User: The target is a TetR family transcriptional regulator from Euzebya.
Target sequence: MPSLWADSLDEHRELVLGKVLSAYEALRAEVGVEAVTLTAVAQRAGIARSALYNYVKDKHGLVLLHAERTMGGATQQLQAGLEGVDGAAARLRRFIAMNMAMYAAVPAAADDLMPLLDSDEQQRMRDALAPIRAMLHEIVADGVASGVFRGRTEDLVELLSATIGGYRLPVASGRLDPDRATEVVSEVLLAGLQHAALPLDED
Starting minibinder: NEISEVIRDLFTLAKELIEEYREIKDSDDDSGESKERKKELKRYLRRVIIILSFMAAFVPPSEPGLFAEAVAFIMILERALEDLS

Here is the predicted structure of the unmutated complex.
């Protein structure tokens, strides 16, 4: 009953895509990206070459899908930057610093081009970057649950995401220093989050 | 080191796209097939620029040459994309 263990078409598609990208990664390590062919990838992945077309149009598309997946893994590894940092306030400050440092390293051109991608491409980019928002949500949820932050988790995440994200272009362009941006944003946001001036979640 | 290897793969792809850009620029061809080539090329240029831009942030400080090379490719690809627009 091979296909019955997949609960949906989306789960089956992700499983197959995972096999395709694993096959690509192995082949590129063996022969170099220039020598990889879609036929060899399909054979290594255990699927028909015609079925591979459901996932990629050509080798360029395959290289880019692999890069998007690798970027998603790298963004998940940002969680290691919070290891050993105790307490929601300290973790939030570290999270802000990590984002400002990343903004300083990423050329601003990407922001102008993102809206020009089609909806599937935009979704894949959002998925690759989703671990960053997930980290923020976990920090805020923990802070609210422990009483360090006051407010509804979802309201605070939206505020923090918008505020931190708003520094993307000023920092990337060099107008604002990432260390100074970290200081200002952290001091203002932490002061607001830890005081009782905001409405609290009802229980 | 996975990030460095993927960035280098993207350099190989970028070189191929730059070559295709030069062919299109040199051909002075105005056909429907040429218009489809340009459209597809612009699509790949956008994706490579975006992905390289984000991945450059993960280049370790011990590899400043890799970071500089990524930025250089991004600039070249941006100029090609602008010229095709």
């Amino acid at each position: 009953m091979p296909s019955l263990w997949a609960d949906s078409l989306d789960e089956h598609r992700e499983l197959v895509l995972g096999k395709v990208l694993s096959a690509y990664e192995a082949l590129r390590a063996e022969v170099g990206v220039e020598a990889v062919t879609l036929t060899a990838v399909a054979q290594r992945a255990g699927i028909a070459r015609s079925a591979l077309y459901n996932y990629v149009k050509d080798k360029h598309g395959l290289v880019l899908l692999h890069a998007e997946r690798t970027m998603g893994g790298a963004t998940q590894q940002l969680q290691a930057g919070l290891e050993g940092v105790d307490g929601a306030a300290a973790r939030l400050r570290r999270f802000i610093a990590m984002n400002m440092a990343m903004y300083a390293a990423v050329p601003a051109a990407a922001d102008d081009l993102m809206p020009l991608l089609d909806s599937d491409e935009q979704q894949r980019m959002r998925d690759a970057l989703a671990p960053i928002r997930a980290m923020l949500h976990e920090i805020v949820a923990d802070g609210v649950a422990s009483g360090v932050f006051r407010g509804r988790t979802e309201d605070l995440v939206e505020l923090l995401s918008a505020t931190i994200g708003g520094y993307r272009l000023p920092v990337a362009s060099g107008r604002l220093d990432p260390d100074r941006a970290t200081e200002v944003v952290s001091e203002v946001l932490l002061a607001g989050l830890q005081h009782a001036a905001l409405p609290l979640d009802e229980d | 080191n996975e990030i460095s290897e993927v960035i280098r793969d993207l350099f190989t792809l970028a070189k191929e796209l730059i070559e295709e850009y030069r062919e299109i620029k040199d051909s002075d061809d105005d056909s429907g097939e040429s218009k489809e080539r340009k459209k597809e090329l612009k699509r790949y240029l956008r994706r490579v620029i975006i992905i390289l831009s984000f991945m450059a942030a993960f280049v370790p400080p011990s590899e400043p040459g890799l970071f500089a090379e990524a930025v250089a490719f991004i600039m070249i690809l941006e100029r090609a994309l602008e010229d095709l627009s």

Expert: All structures and binding outcomes here are computed predictions, not measurements.

User: For the first trial, evaluate the effect on affinity of swapping the binder's arginine 43 to phenylalanine and arginine 46 to leucine.

Expert: No discernible effect is predicted, so the starting sequence remains the working design. Both positions lie on the binder's second helix. Leu46 keeps the arginine's contacts with the target's Leu113 and Leu116 and adds Leu117, while Phe43 gives up a salt bridge to the target's Glu121. A hydrophobic gain may offset an electrostatic loss.

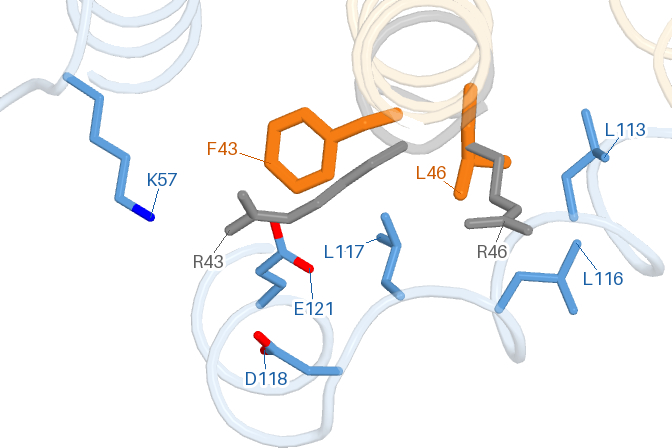
Arginine 43 to phenylalanine and arginine 46 to leucine near the target's Glu121, Leu113, Leu116 and Leu117, with old side chains gray, new ones orange and target residues blue. Dashes in these pictures mark polar contacts in a single prediction; the discussion ignores those that don't recur across predictions.

User: Does swapping arginine 46 to glutamine and alanine 57 to glycine disrupt association with the target?

Expert: Yes, association is predicted to be severely disrupted. Gln46 touches the target's Leu116 but loses Leu113. Ala57 only grazes the target, but glycine could destabilize the second helix, so either swap may be responsible.

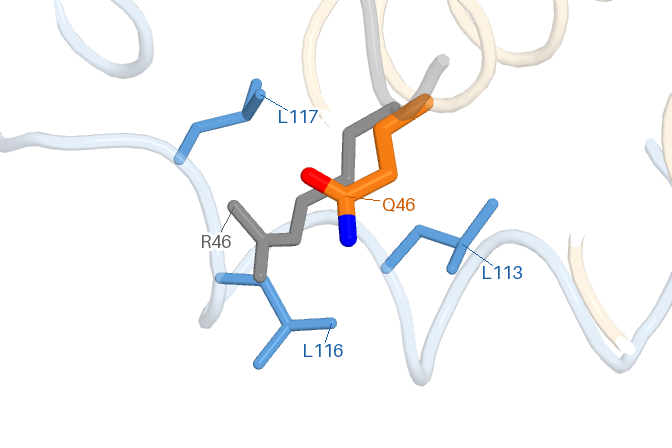
Arginine 46 to glutamine beside the target's Leu113, Leu116 and Leu117.

User: Is the pairing of methionine 55 to leucine and glutamate 78 to lysine harmful or helpful?

Expert: Helpful, the predictions suggest, and both swaps enter the working design. Leu55 rests on the target's Thr70 and Met71, as methionine does. On the binder's third helix, Glu78 merely lies against the target's Ala109, whereas Lys78 hydrogen-bonds to that residue's backbone, touches Leu113 and forms a salt bridge with Asp112. Matching this acidic loop is a plausible reason, though the swaps are not tested separately.

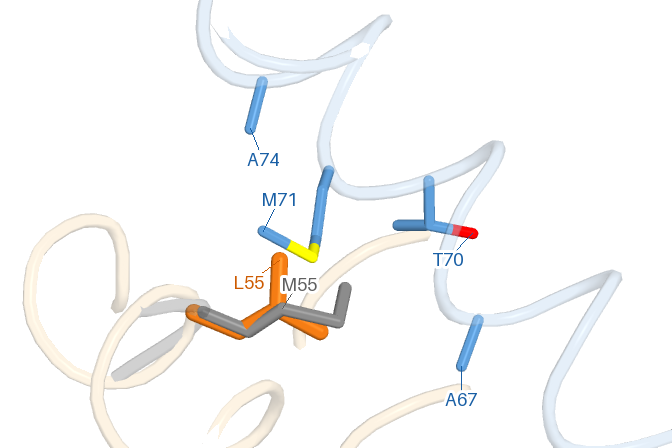
Methionine 55 to leucine beside the target's Thr70 and Met71.

User: After arginine 43 to glutamate and isoleucine 51 to serine, how well does this binder bind?

Expert: Probably less well than the working design, and its modelled pose shifts. Glu43 trades salt bridges with the target's Asp118 and Glu121 for one with Arg124. Midway along the second helix, Ile51 nestles against the target's Ala67, Glu68, Met71 and Met125, and serine seems too small and polar to fill that space.

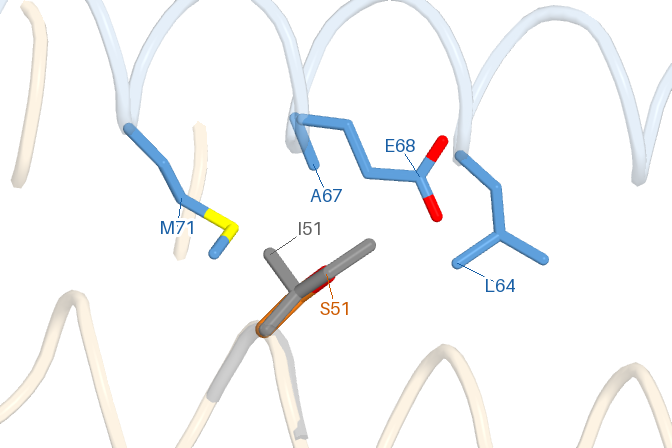
Isoleucine 51 to serine near the target's Ala67, Glu68 and Met71, with the old binder laid onto the new pose.

User: Is the variant with tyrosine 44 to lysine and isoleucine 50 to lysine a weaker or stronger partner?

Expert: Much weaker, it appears, and the prediction finds no reliable placement for it. In the working design, Tyr44 hydrogen-bonds to the target's Asp58 and covers His60, Gly61 and Leu64, while Ile50 sits in a hydrophobic patch that includes the target's Leu113, Met114 and Met125. Burying a charge at either site would likely be costly.

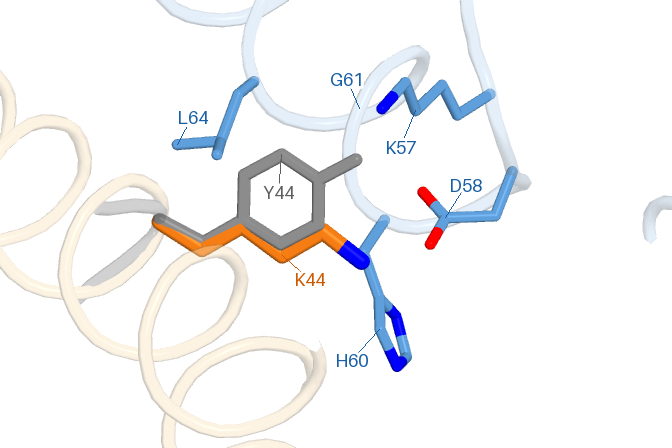
Tyrosine 44 to lysine near the target's Asp58, His60 and Leu64, with the variant laid onto the earlier pose.

User: Evaluate the effect on affinity of glutamate 20 to threonine with phenylalanine 58 to tyrosine.

Expert: Predicted affinity decreases. Thr20, on the first helix, loses a faint contact with the target's His60. At the end of the second helix, Tyr58 keeps the target's Ala74 and Leu78 but loses Met102. Its hydroxyl may suit these nonpolar surroundings poorly, though position 20 could contribute too.

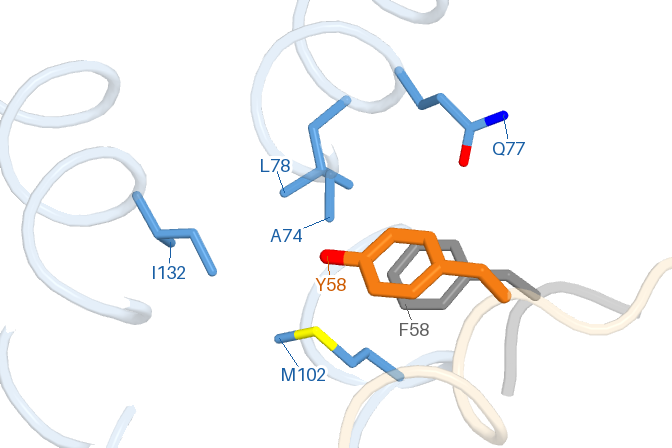
Phenylalanine 58 to tyrosine among the target's Ala74, Leu78 and Met102.

User: Does swapping isoleucine 51 to phenylalanine and alanine 57 to serine disrupt association?

Expert: Yes, the model predicts severe disruption. Phe51 keeps all of isoleucine's partners and adds the target's Leu64, while Ser57 brushes the same target residues as alanine, so these contacts don't explain the drop. The ring may be too bulky, or serine may weaken the helix.

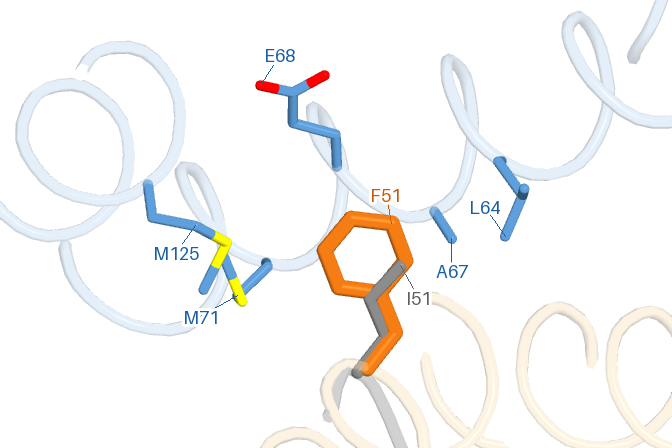
Isoleucine 51 to phenylalanine among the target's Leu64, Ala67, Glu68, Met71 and Met125.

User: Is glutamate 16 to proline, together with arginine 37 to aspartate, harmful or helpful?

Expert: Very harmful, according to the prediction. Asp37 loses arginine's salt bridge to the target's Asp58, and the binder's Tyr44 loses its hydrogen bond to the same residue. Pro16 removes a repulsion with the target's Glu34, but proline lacks a backbone hydrogen-bond donor and probably distorts the first helix.

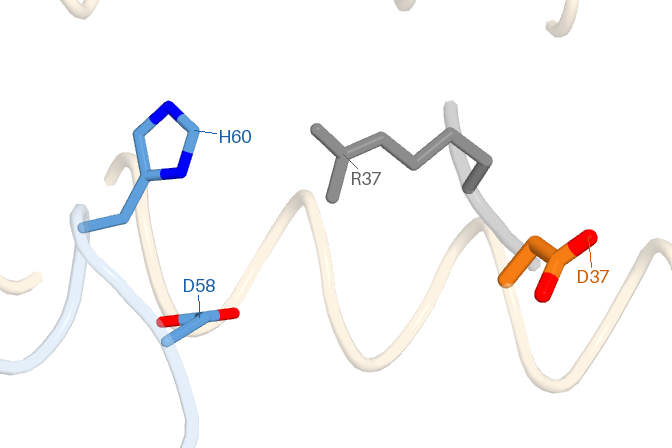
Arginine 37 to aspartate near the target's Asp58 and His60.

User: After glutamate 2 to serine and arginine 47 to lysine, how well does the binder bind?

Expert: Probably about as well as before, and neither swap is kept. Ser2 removes a negative charge near the target's Glu25, with no evident benefit. Lys47, on the second helix, reproduces arginine's contact with the target's Leu64 and its salt bridges to Glu68 and Glu121, suggesting that either long, positive side chain will serve.

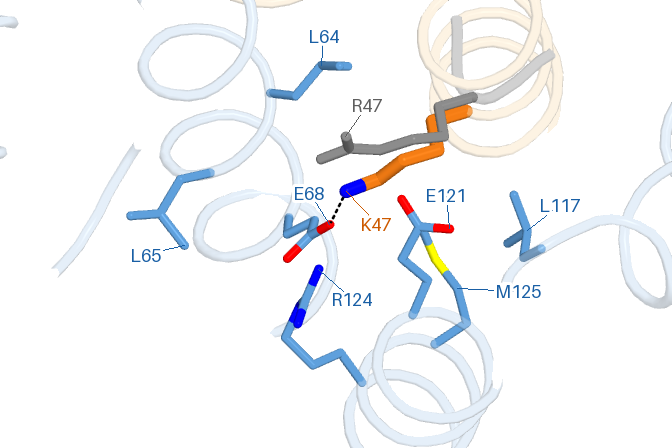
Arginine 47 to lysine near the target's Leu64, Glu68 and Glu121.

User: Is the variant with glutamate 40 to glutamine and arginine 46 to isoleucine a weaker or stronger partner?

Expert: Stronger, it appears from the model, and both swaps join the working design. Arg46 reaches only the target's Leu116 at this stage, whereas Ile46 spans Leu113, Leu116 and Leu117, a nonpolar match for a nonpolar patch. Gln40 sheds both a salt bridge to the target's Lys57 and a repulsion with Asp58. The extra packing is a likely contributor, but the swaps share the credit.

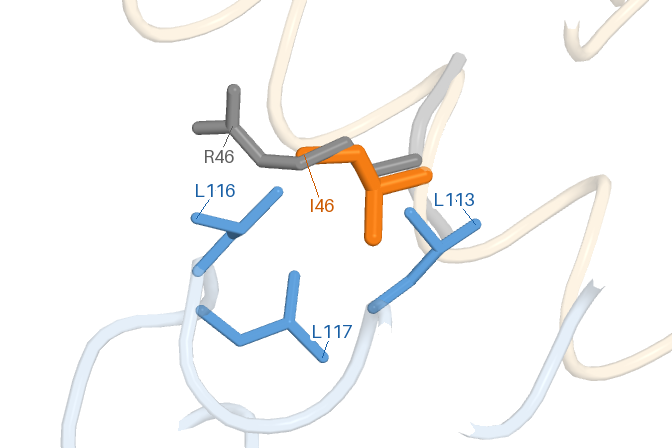
Arginine 46 to isoleucine beside the target's Leu113, Leu116 and Leu117.

User: Evaluate the effect on affinity of arginine 47 to phenylalanine with isoleucine 51 to aspartate.

Expert: Predicted affinity decreases sharply, and the pose shifts. Phe47 loses the salt bridge to the target's Glu68. Asp51 leaves the target's Met71 and Met125 and hydrogen-bonds to His66 instead. A negative charge probably fits badly in isoleucine's place, between methionines and next to the target's Glu68.

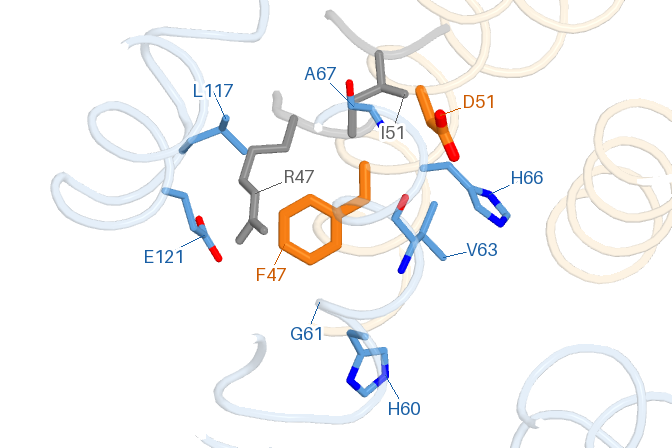
Arginine 47 to phenylalanine and isoleucine 51 to aspartate near the target's His60, His66, Ala67 and Leu117.

User: Does swapping arginine 47 to phenylalanine and phenylalanine 58 to leucine disrupt association?

Expert: Yes, association is expected to be badly disrupted. Phe47 keeps arginine's packing and adds the target's Met125, but again cannot pair with Glu68. Leu58 holds the target's Ala74 and trades Gln77 and Met102 for Met71 and Leu78. New hydrophobic contacts apparently cannot make up for the lost charge, the lost ring at 58, or both.

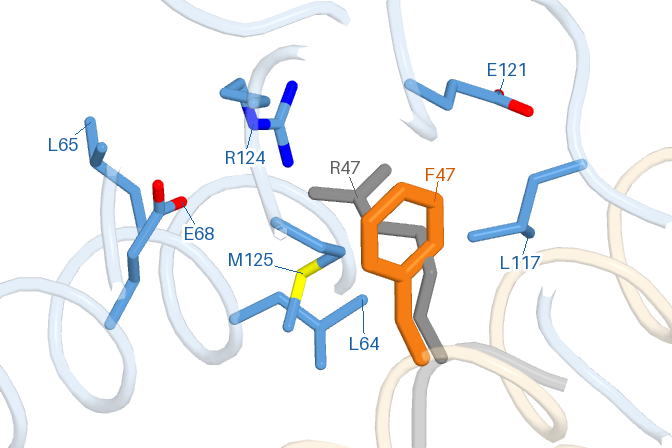
Arginine 47 to phenylalanine among the target's Leu64, Glu68, Glu121 and Met125.

User: Is glutamate 5 to asparagine, together with tyrosine 21 to alanine, harmful or helpful?

Expert: Neither, by the prediction, so the working design stays. Both lie on the first helix. Position 5 only skims the target's Arg28 with either side chain, and position 21 has no lasting contact, which probably explains the tolerance.

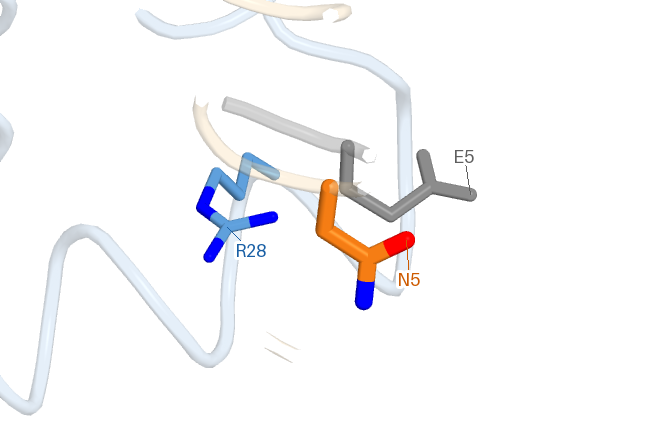
Glutamate 5 to asparagine near the target's Arg28.

User: After isoleucine 46 to valine and arginine 47 to glutamate, how well does the binder bind?

Expert: Probably less well than before. The shorter Val46 keeps the target's Leu117 but loses Leu113 and Leu116. Glu47 gains a salt bridge with the target's Arg124 but turns the attraction to Glu68 into repulsion. Thinner packing and reversed charge could each play a part.

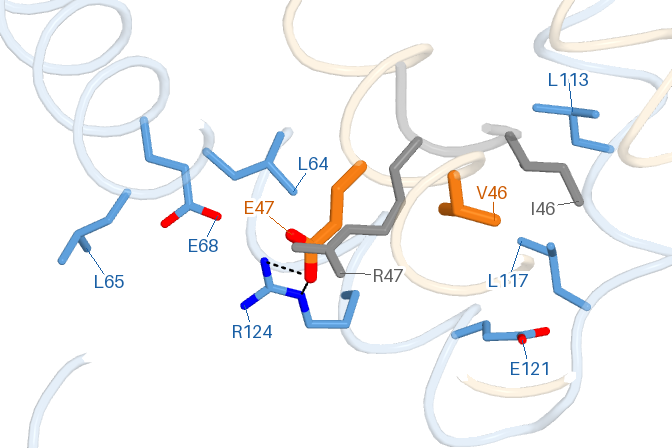
Isoleucine 46 to valine and arginine 47 to glutamate near the target's Glu68, Leu113, Leu117 and Arg124.

User: Is the variant with glutamate 16 to lysine and isoleucine 46 to glutamate a weaker or stronger partner?

Expert: Far weaker, the prediction indicates. Lys16 settles against the target's His60, which glutamate hardly reaches. Glu46 keeps the target's Leu116 but loses Leu113 and Leu117. As with glutamine earlier, a polar group seems a poor match for these leucines, although the effect of Lys16 cannot be separated out.

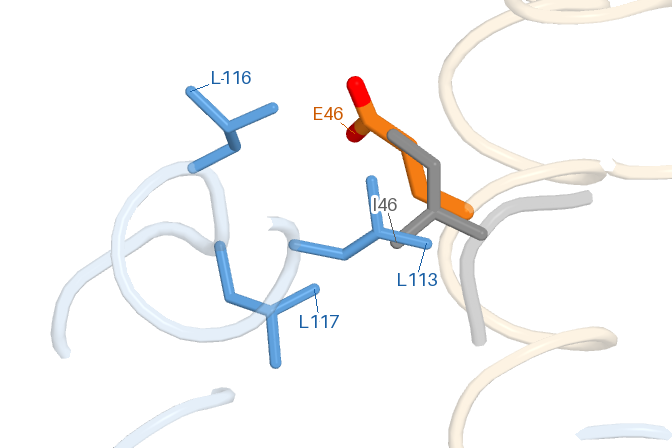
Isoleucine 46 to glutamate beside the target's Leu113, Leu116 and Leu117.

User: Evaluate the effect on affinity of aspartate 9 to phenylalanine with arginine 47 to glutamate.

Expert: Predicted affinity falls steeply. On the first helix, Phe9 lies against the target's Arg28 and Val33 but forfeits aspartate's salt bridge to Arg28. Glu47 again faces the like charge of the target's Glu68, this time without pairing with Arg124. Losing two salt bridges and adding a repulsion may account for the size of the drop.

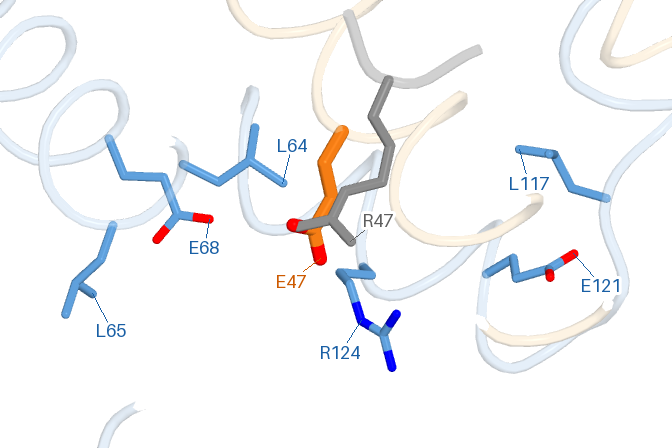
Arginine 47 to glutamate near the target's Leu64, Glu68 and Arg124.

User: Does swapping phenylalanine 58 to histidine and lysine 78 to glycine disrupt association?

Expert: Yes, heavy disruption is predicted. The more polar His58 loses the target's Ala74, Gln77 and Met102 and touches only Leu78. The binder's Gly78 gives up the contact with the target's Ala109 and the salt bridge to Asp112, and may also loosen the third helix.

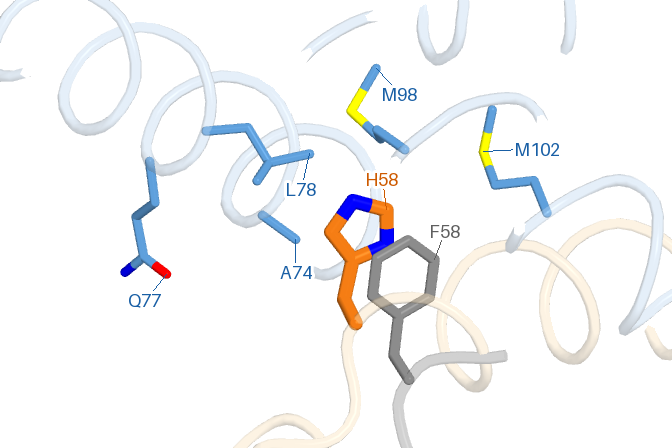
Phenylalanine 58 to histidine near the target's Ala74, Gln77, Leu78 and Met102.

User: Is isoleucine 51 to phenylalanine, together with leucine 55 to methionine, harmful or helpful?

Expert: Harmful, judging by the prediction. Met55 restores the starting residue and touches the target's Thr70 and Met71, just as leucine does. Phe51 exchanges the target's Ala67 for Ala128. The contacts offer little explanation, but both trials with Phe51 fare worse, which hints that its shape fits less well than isoleucine's.

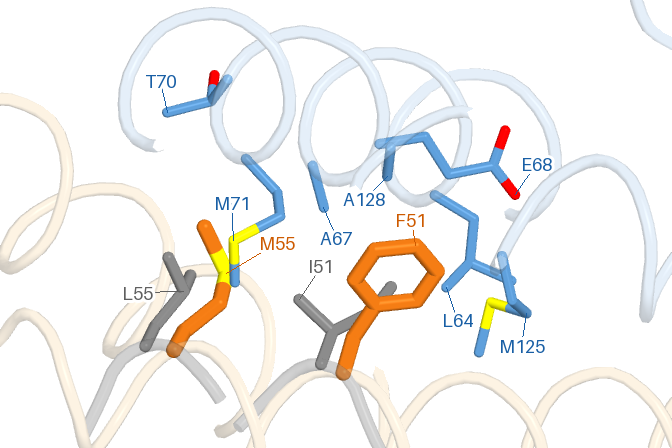
Isoleucine 51 to phenylalanine and leucine 55 to methionine near the target's Ala67, Thr70, Met71 and Ala128.

User: Which design comes out best, and what does this target want from a binder?

Expert: The best carries glutamate 40 to glutamine, arginine 46 to isoleucine, methionine 55 to leucine and glutamate 78 to lysine. It is predicted to bind far better than the start, with a confidently modelled interface.

Final sequence: NEISEVIRDLFTLAKELIEEYREIKDSDDDSGESKERKKQLKRYLIRVIIILSFLAAFVPPSEPGLFAEAVAFIMILKRALEDLS

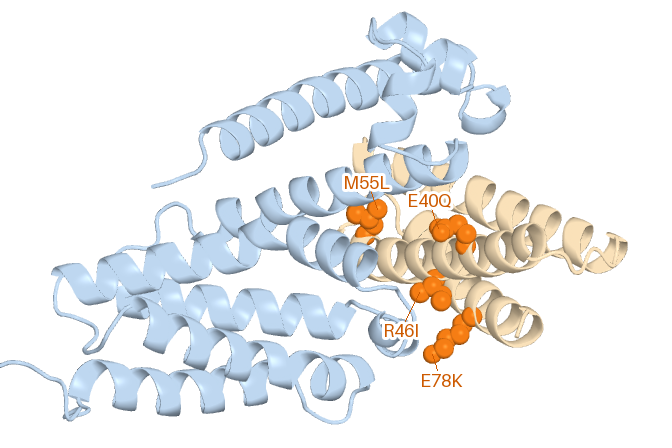
The final complex, with the target pale blue, the binder pale orange and side chains that differ from the start as orange spheres.

Every trial pairs two swaps, so preferences at single positions are inferences. The predictions favor a hydrophobic face on the binder's second helix: Ile46 on the target's Leu113, Leu116 and Leu117, Ile50 and Ile51 against its methionines, Phe54 and Leu55 on its Met71, and Phe58 between its Ala74 and Met102. Tyr44 adds both packing and a hydrogen bond to the target's Asp58.

Around that face they favor complementary charges: the binder's Arg37 for the target's Asp58, arginine or lysine at 47 for Glu68, Lys78 for Asp112, and Asp9 for Arg28. Binder positions 2, 5 and 21 appear tolerant.

The predictions disfavor polar replacements at binder positions 46, 50, 51 and 58, lysine at 44, a bulky ring at 51, loss of the positive charge at 47, and glycine or proline within the helices. Extra contacts alone are a poor guide, since this target seems to need the right shape and charge at each site.